User: The target is a transcriptional regulator from Natrialbaceae, possibly a single domain of it, and the starting design is a 94-residue minibinder.

Target: MDVAILEVVGPPLGLELNRGAIARNIDYSPDYVGRRTDLLVSCGLLHIDEDGGPYYSITDTGEKVLNRDISPDDLEALGPDSE

Starting design: SELARLADKAIKAVEAGKSQDDVLDPLIKFLKVLQRVRRRVTAGEASSYIRKMKRVEALAKKKDPKKYKQVIKAAKNLIKVLRAVKAEAIARHN

Predicted structure:
Amino acid sequence: MDVAILEVVGPPLGLELNRGAIARNIDYSPDYVGRRTDLLVSCGLLHIDEDGGPYYSITDTGEKVLNRDISPDDLEALGPDSE
Amino acid sequence: SELARLADKAIKAVEAGKSQDDVLDPLIKFLKVLQRVRRRVTAGEASSYIRKMKRVEALAKKKDPKKYKQVIKAAKNLIKVLRAVKAEAIARHN
Repeated sequence: MDVAILEVVGPPLGLELNRGAIARNIDYSPDYVGRRTDLLVSCGLLHIDEDGGPYYSITDTGEKVLNRDISPDDLEALGPDSE
Repeated sequence: SELARLADKAIKAVEAGKSQDDVLDPLIKFLKVLQRVRRRVTAGEASSYIRKMKRVEALAKKKDPKKYKQVIKAAKNLIKVLRAVKAEAIARHN
């Protein structure tokens, strides 16, 4: 689920999408997608841009998670400093 | 092919002035299908898809570049992916 959200917005297209656009491209409800996107923002894996939106885009950390470049141990190091 | 159909759907959606999301849907699906069939795409097919994505980009820029900001970005990035697919297809022929 969270991987699917990261895949929609992440490479290779690298898009800035609102919740509705994300939900249209995965098999989950807009409300559930909304809660997961908010969690991913709080974890530093998505960035939120409120101009005209909100719009969600992937962060460098989110790309590393998507590509499995970050192990579970490395994810614990992602605290507030990884924003 | 399904890839050609999705590319044409995106072109028609821009021509009709559809929402950004209505254009993005076939483009995102195009990528999903492309990743699934990547090894079977010929160099000629990849060139054709590149031309279609260039047309999506050009139409979106002409119609309303602010409205279609993400469409233009998606089309440009799909062209990059398709160029890699074309190179892979050429390499397989050797």

How does the design sit on the target?

Model: It uses helices 2 and 4. On helix 2, D22 and D25 form salt bridges with target R24, while D25 and K32 hydrogen-bond to target N25. I28 rests against target L15 and N25, and L31 against target P12 and L13. On helix 4, Q70, K73 and N77 hydrogen-bond to the backbone of a target loop at E16, G14 and L13, respectively, while L78 and V81 cover target L13 and P12.

These structures and every effect on binding are computed, not measured. Each trial modifies the best design so far, called the template.

User: Is D25A likely to harm binding?

Model: No, it is likely very beneficial, and the variant becomes the template. Alanine gives up the salt bridge to target R24 and the hydrogen bond to N25, and only grazes both. Those losses do not explain the gain, though alanine may help by favoring the helix or by sparing the cost of burying a charge.

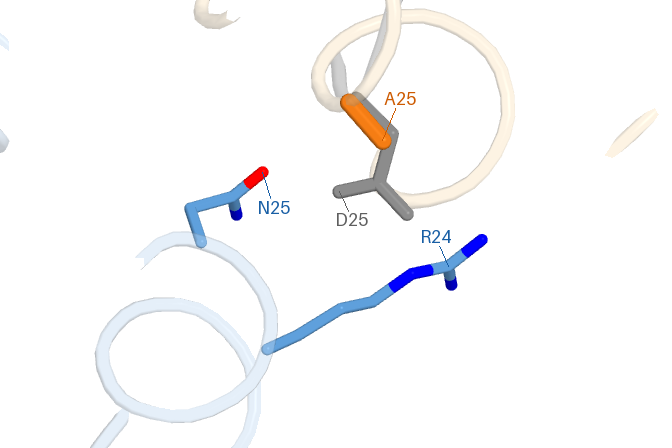
D25A beside target R24 and N25, with the old side chain gray, the new one orange and target residues blue. Here and below, any dashes link polar atoms that lie close in one sampled model; the text counts only contacts that most of the models share.

User: In the model, does I28P tighten or loosen the complex?

Model: It loosens the modelled complex greatly. Proline keeps contact with target N25 but trades L15 for L13. Binder L24 reaches target L17, while binder K32 loses its bond to the target N25 backbone. Proline lacks an amide hydrogen and can bend a helix, which may unsettle this template's fit.

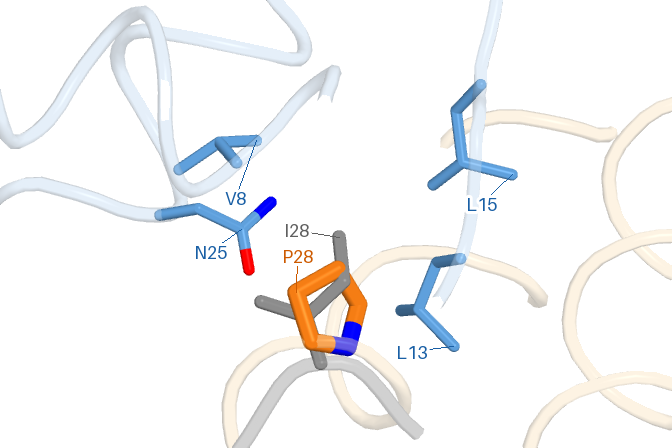
I28P among target V8, L13, L15 and N25.

User: What happens to binding with Q70Y/L78F/V81K?

Model: It probably deteriorates sharply. These helix 4 positions meet target E16, L13 and P12 in the template, but the variant cannot be placed reliably. Bulky rings or a charge beside the nonpolar patch could be responsible, and the trial cannot separate them.

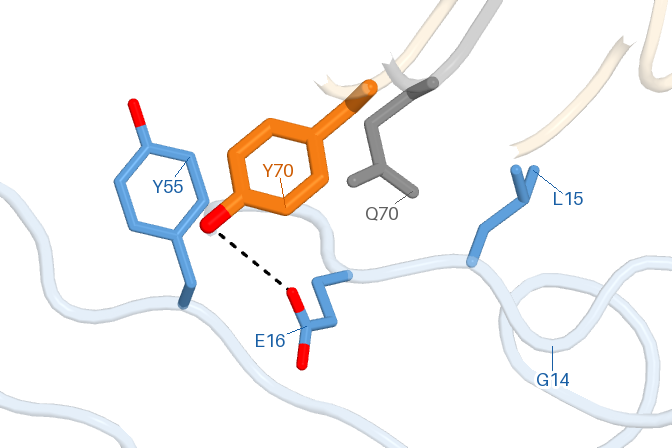
Q70Y near target G14, L15, E16 and Y55.

User: Is L31F an upgrade or a downgrade?

Model: A predicted downgrade. Phenylalanine lies against target P12 and L13 just as leucine does. With the partners unchanged, the rigid ring may simply fit this patch less well.

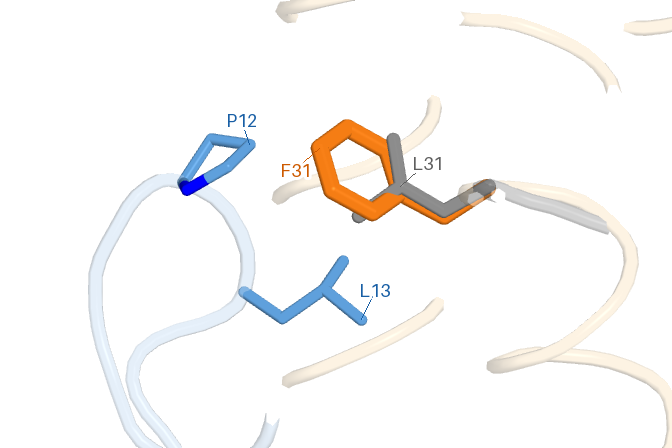
L31F against target P12 and L13.

User: How should N77I rank against the template?

Model: Far below it in predicted binding. In the template, this helix 4 asparagine hydrogen-bonds to the backbone of target P12 and L13. An isoleucine side chain cannot do that, which is a plausible cause, although the variant yields no dependable structure to check.

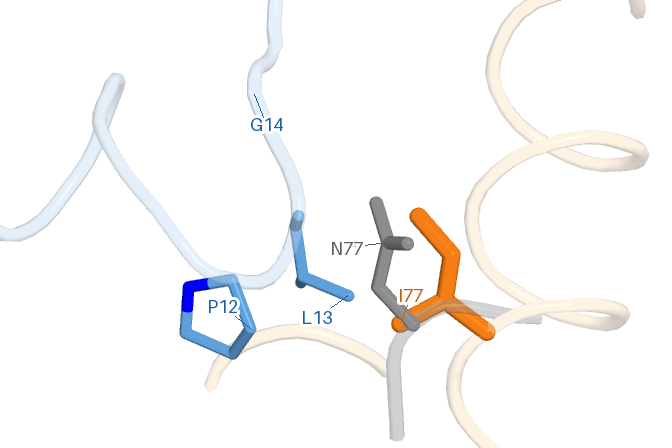
N77I beside target P12, L13 and G14.

User: Where does D21Q/I28P/Q35R stand relative to the template?

Model: Ahead in predicted binding, so all three helix 2 replacements carry forward. Binder D21 rests on target A21, whereas Q21 hydrogen-bonds to the backbone of target E16 and N18 and nestles against L17, N18 and Y55. P28 meets target V8, L15 and N25, and R35 only brushes target P11 and P12.

Elsewhere, binder L24 gains target L17, and binder A25 and K29 gain backbone hydrogen bonds to target N25. Binder K32, K73 and N77 lose their bonds to target N25, G14 and L13. Since I28P alone fares badly, its value seems to depend on its companions, perhaps because glutamine's amide anchors a shifted helix. No replacement can take sole credit.

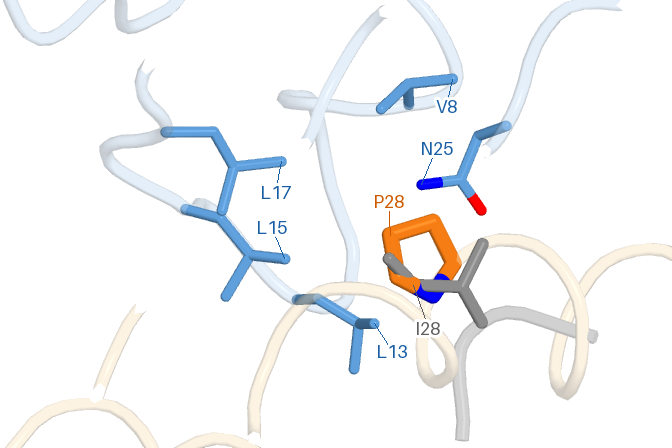
I28P among target V8, L13, L15, L17 and N25.

User: Is D64N likely to be harmful?

Model: No, likely neutral, and the template keeps D64. This binder loop position has no lasting target contact with either side chain, so its charge appears to matter little.

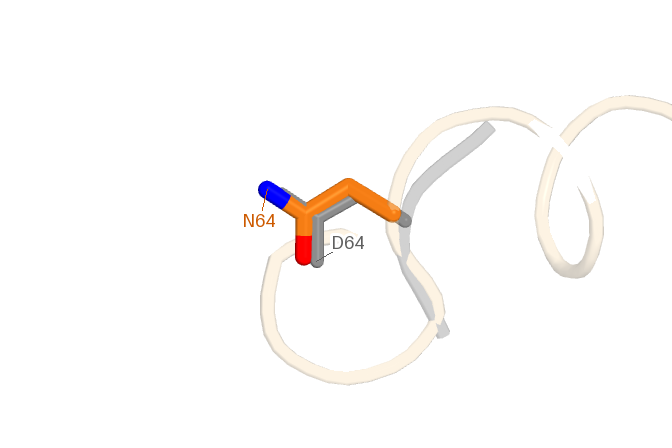
D64N, with no target residue close enough to draw.

User: Does L27I/L31M/R35K tighten or loosen the modelled complex?

Model: It is predicted to loosen it greatly. Locally, little changes on helix 2: position 27 still grazes target L13, M31 still covers target P12 and L13, and K35 skims only target P11. Binder V81 gains target P12, but binder N77 loses its bond to that residue's backbone and binder L78 leaves target L13. Mild replacements on one helix may together disturb the other.

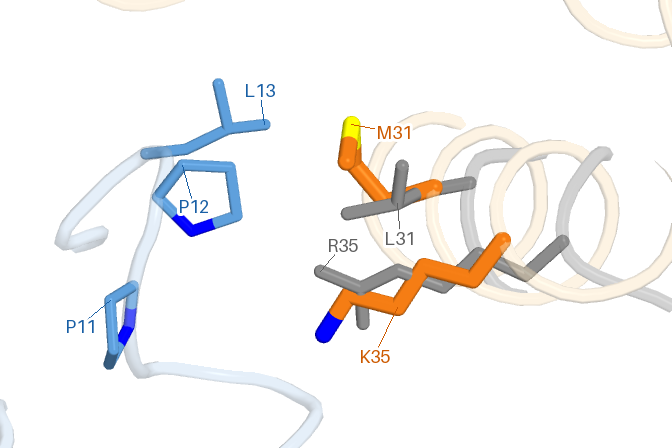
L31M/R35K near target P11, P12 and L13.

User: What happens when the binder carries P28L?

Model: Binding probably deteriorates severely. Proline sits among target V8, L15 and N25, while the leucine variant has no trustworthy placement. This template may depend on proline's compact ring or the backbone shape it imposes.

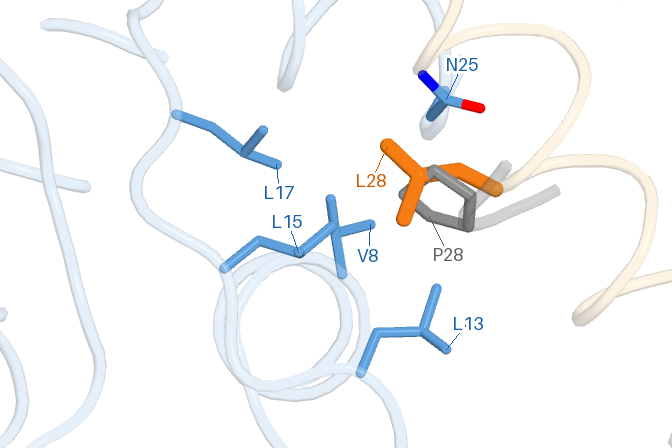
P28L among target V8, L13, L15, L17 and N25.

User: Is Q70N an upgrade or a downgrade?

Model: A large predicted downgrade. The shorter amide still touches target E16 and bonds to its backbone. Binder N77 even regains its bond to target L13, and binder V81 settles on target P12. The contacts do not explain this result.

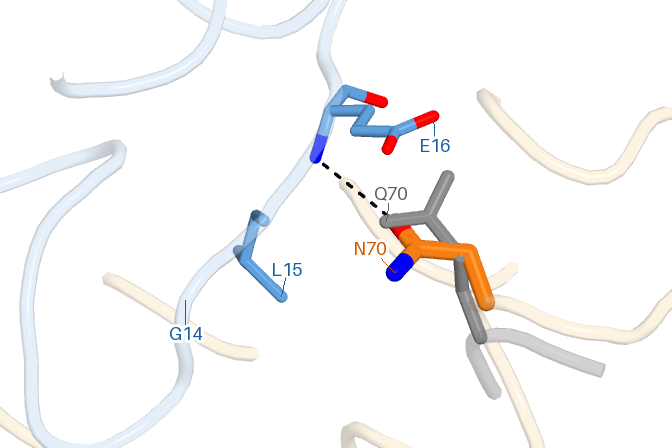
Q70N beside target G14, L15 and E16.

User: How should P28V rank against the template?

Model: Far below it, by prediction. Valine keeps target V8 and N25 but loses L15, which binder L24 picks up. Binder K32 and K73 recover their bonds to target N25 and G14. This partial return to earlier contacts suggests that proline holds the newer arrangement in a way that similar size cannot.

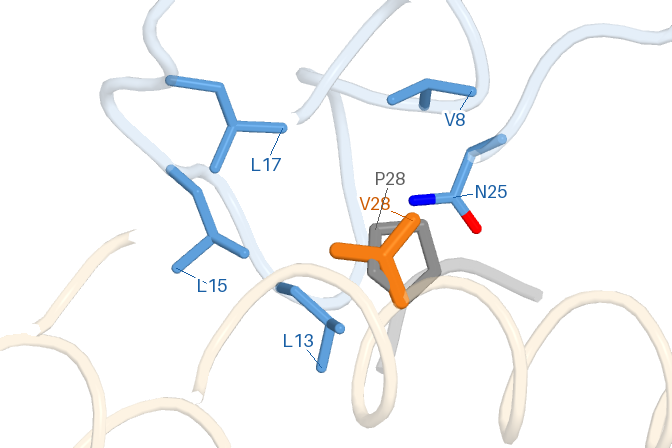
P28V among target V8, L13, L15, L17 and N25.

User: Where does A25W stand relative to the template?

Model: Level in predicted binding, so A25 stays. Both residues lie against target A21 and R24 and make a backbone hydrogen bond to target N25, and binder P28 adds a contact with target L13. The position apparently has room for a large uncharged side chain but gains nothing from it.

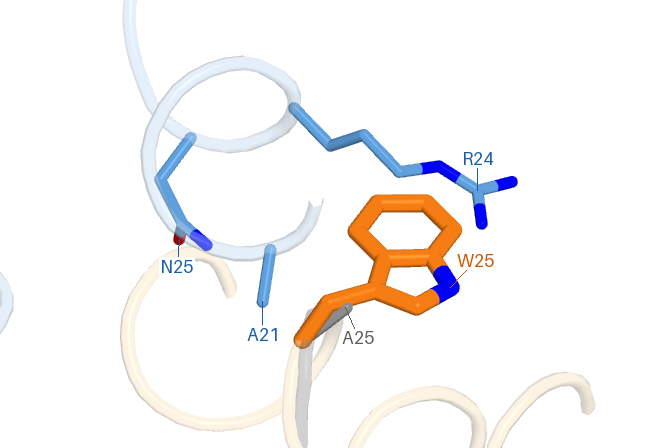
A25W beside target A21, R24 and N25.

User: Is Q21K/P28E/Q70F likely to harm binding?

Model: Yes, likely very harmful, and no reliable complex emerges. The variant removes both glutamines that bond to the target E16 backbone and puts a charge where proline meets target V8 and L15. Any of these could contribute.

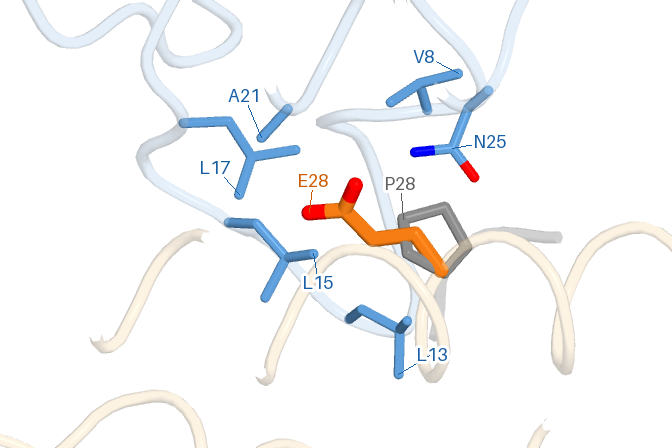
P28E, laid onto the earlier design's pose, among target V8, L13, L15, L17, A21 and N25.

User: In the model, does Q21L/L24T/P28E tighten or loosen the complex?

Model: It loosens the modelled complex greatly, leaving the new contacts uncertain. Leucine cannot reproduce Q21's side-chain hydrogen bonds, threonine offers target L17 less nonpolar surface than L24 does, and glutamate again brings charge to a largely nonpolar site. Their separate costs are unknown.

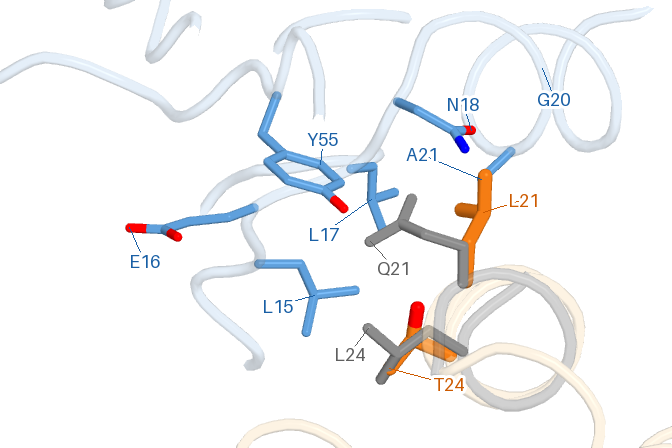
Q21L/L24T, laid onto the earlier design's pose, near target L15, E16, L17, N18, A21 and Y55.

User: What happens to binding with Q21V?

Model: It probably falls steeply. Valine rests on target A21 and R24, giving up the bonds to target E16 and N18 and the contacts with L17 and Y55. Binder P28 slips from target V8 and L15 to L13, and binder A25 loses its bond to target N25. New contacts from binder Q70 and K73 to target L17 and G14 do not compensate. This single replacement supports the idea that Q21 anchors helix 2.

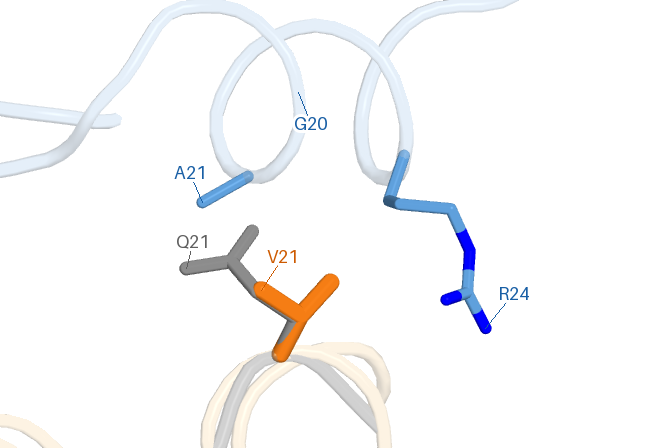
Q21V, with the old binder laid onto the new pose, near target G20, A21 and R24.

User: Is V81I an upgrade or a downgrade?

Model: A predicted upgrade, and it joins the template. On helix 4, valine hardly reaches target P12, whereas isoleucine sits against it. The extra carbon probably closes a small gap beside the nonpolar ring.

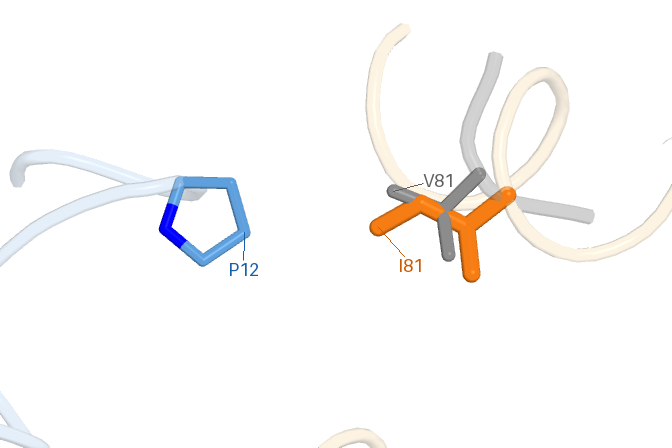
V81I beside target P12.

User: How should Q21K/A25F/K29Y rank against the template?

Model: Far below it in predicted binding. K21 moves to target A21 and R24, losing glutamine's bonds to the loop. F25 keeps target R24 and N25, and Y29 bonds to and leans on target N25. Binder P28 loses target V8 and L15, although binder L24, Q70 and K73 gain loop contacts. The resemblance to Q21V points to position 21, without isolating it.

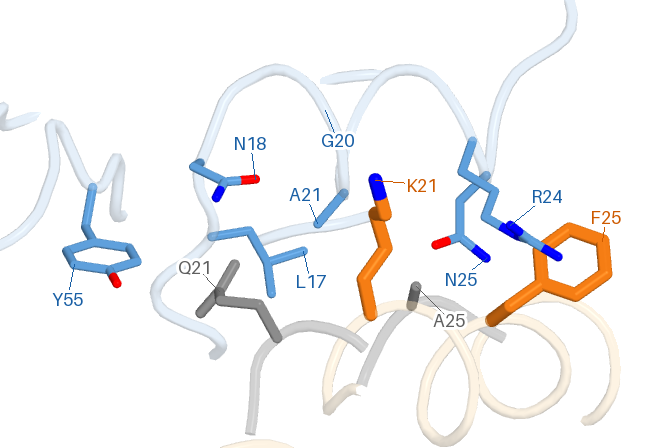
Q21K/A25F near target L17, N18, A21, R24, N25 and Y55.

User: Which design is best overall?

Model: The one carrying D21Q/D25A/I28P/Q35R/V81I. Its interface is confidently modelled, and it is predicted to bind far better than the start.

Final design: SELARLADKAIKAVEAGKSQQDVLAPLPKFLKVLRRVRRRVTAGEASSYIRKMKRVEALAKKKDPKKYKQVIKAAKNLIKILRAVKAEAIARHN

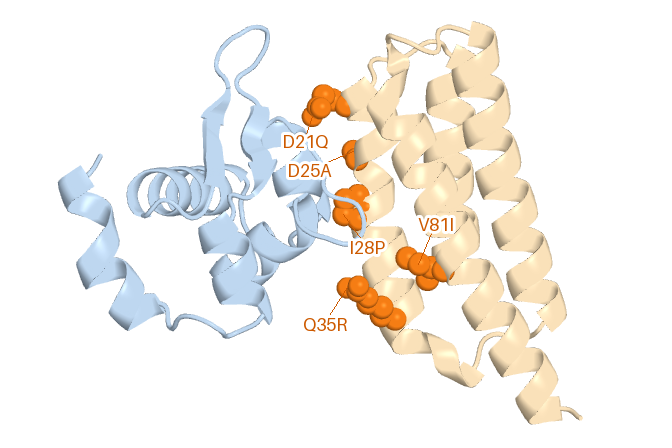
The final complex, with the target pale blue, the binder pale orange and side chains that differ from the start as orange spheres.

User: What does this target want from a binder?

Model: The predictions favor amides that bond to the backbone of the target's P12 to N18 loop, with closely fitted nonpolar residues around them. Binder Q21 and Q70 supply those amides, and N77 is worth keeping, although its contacts vary. Binder L31, L78 and I81 cover target P12 and L13, and binder L24 covers target L17. P28 suits the site formed by target V8, L15 and N25, but is favored only alongside Q21 and R35. Binder D22 retains the salt bridge to target R24, while position 25 does better with alanine than aspartate and tolerates tryptophan.

The predictions argue against valine at binder position 21, a shorter amide at 70, phenylalanine at 31, isoleucine at 77, and leucine or valine at 28 once the proline arrangement is established. Lysine at 21 or 81 and glutamate at 28 also look risky, though they appear only in combined replacements.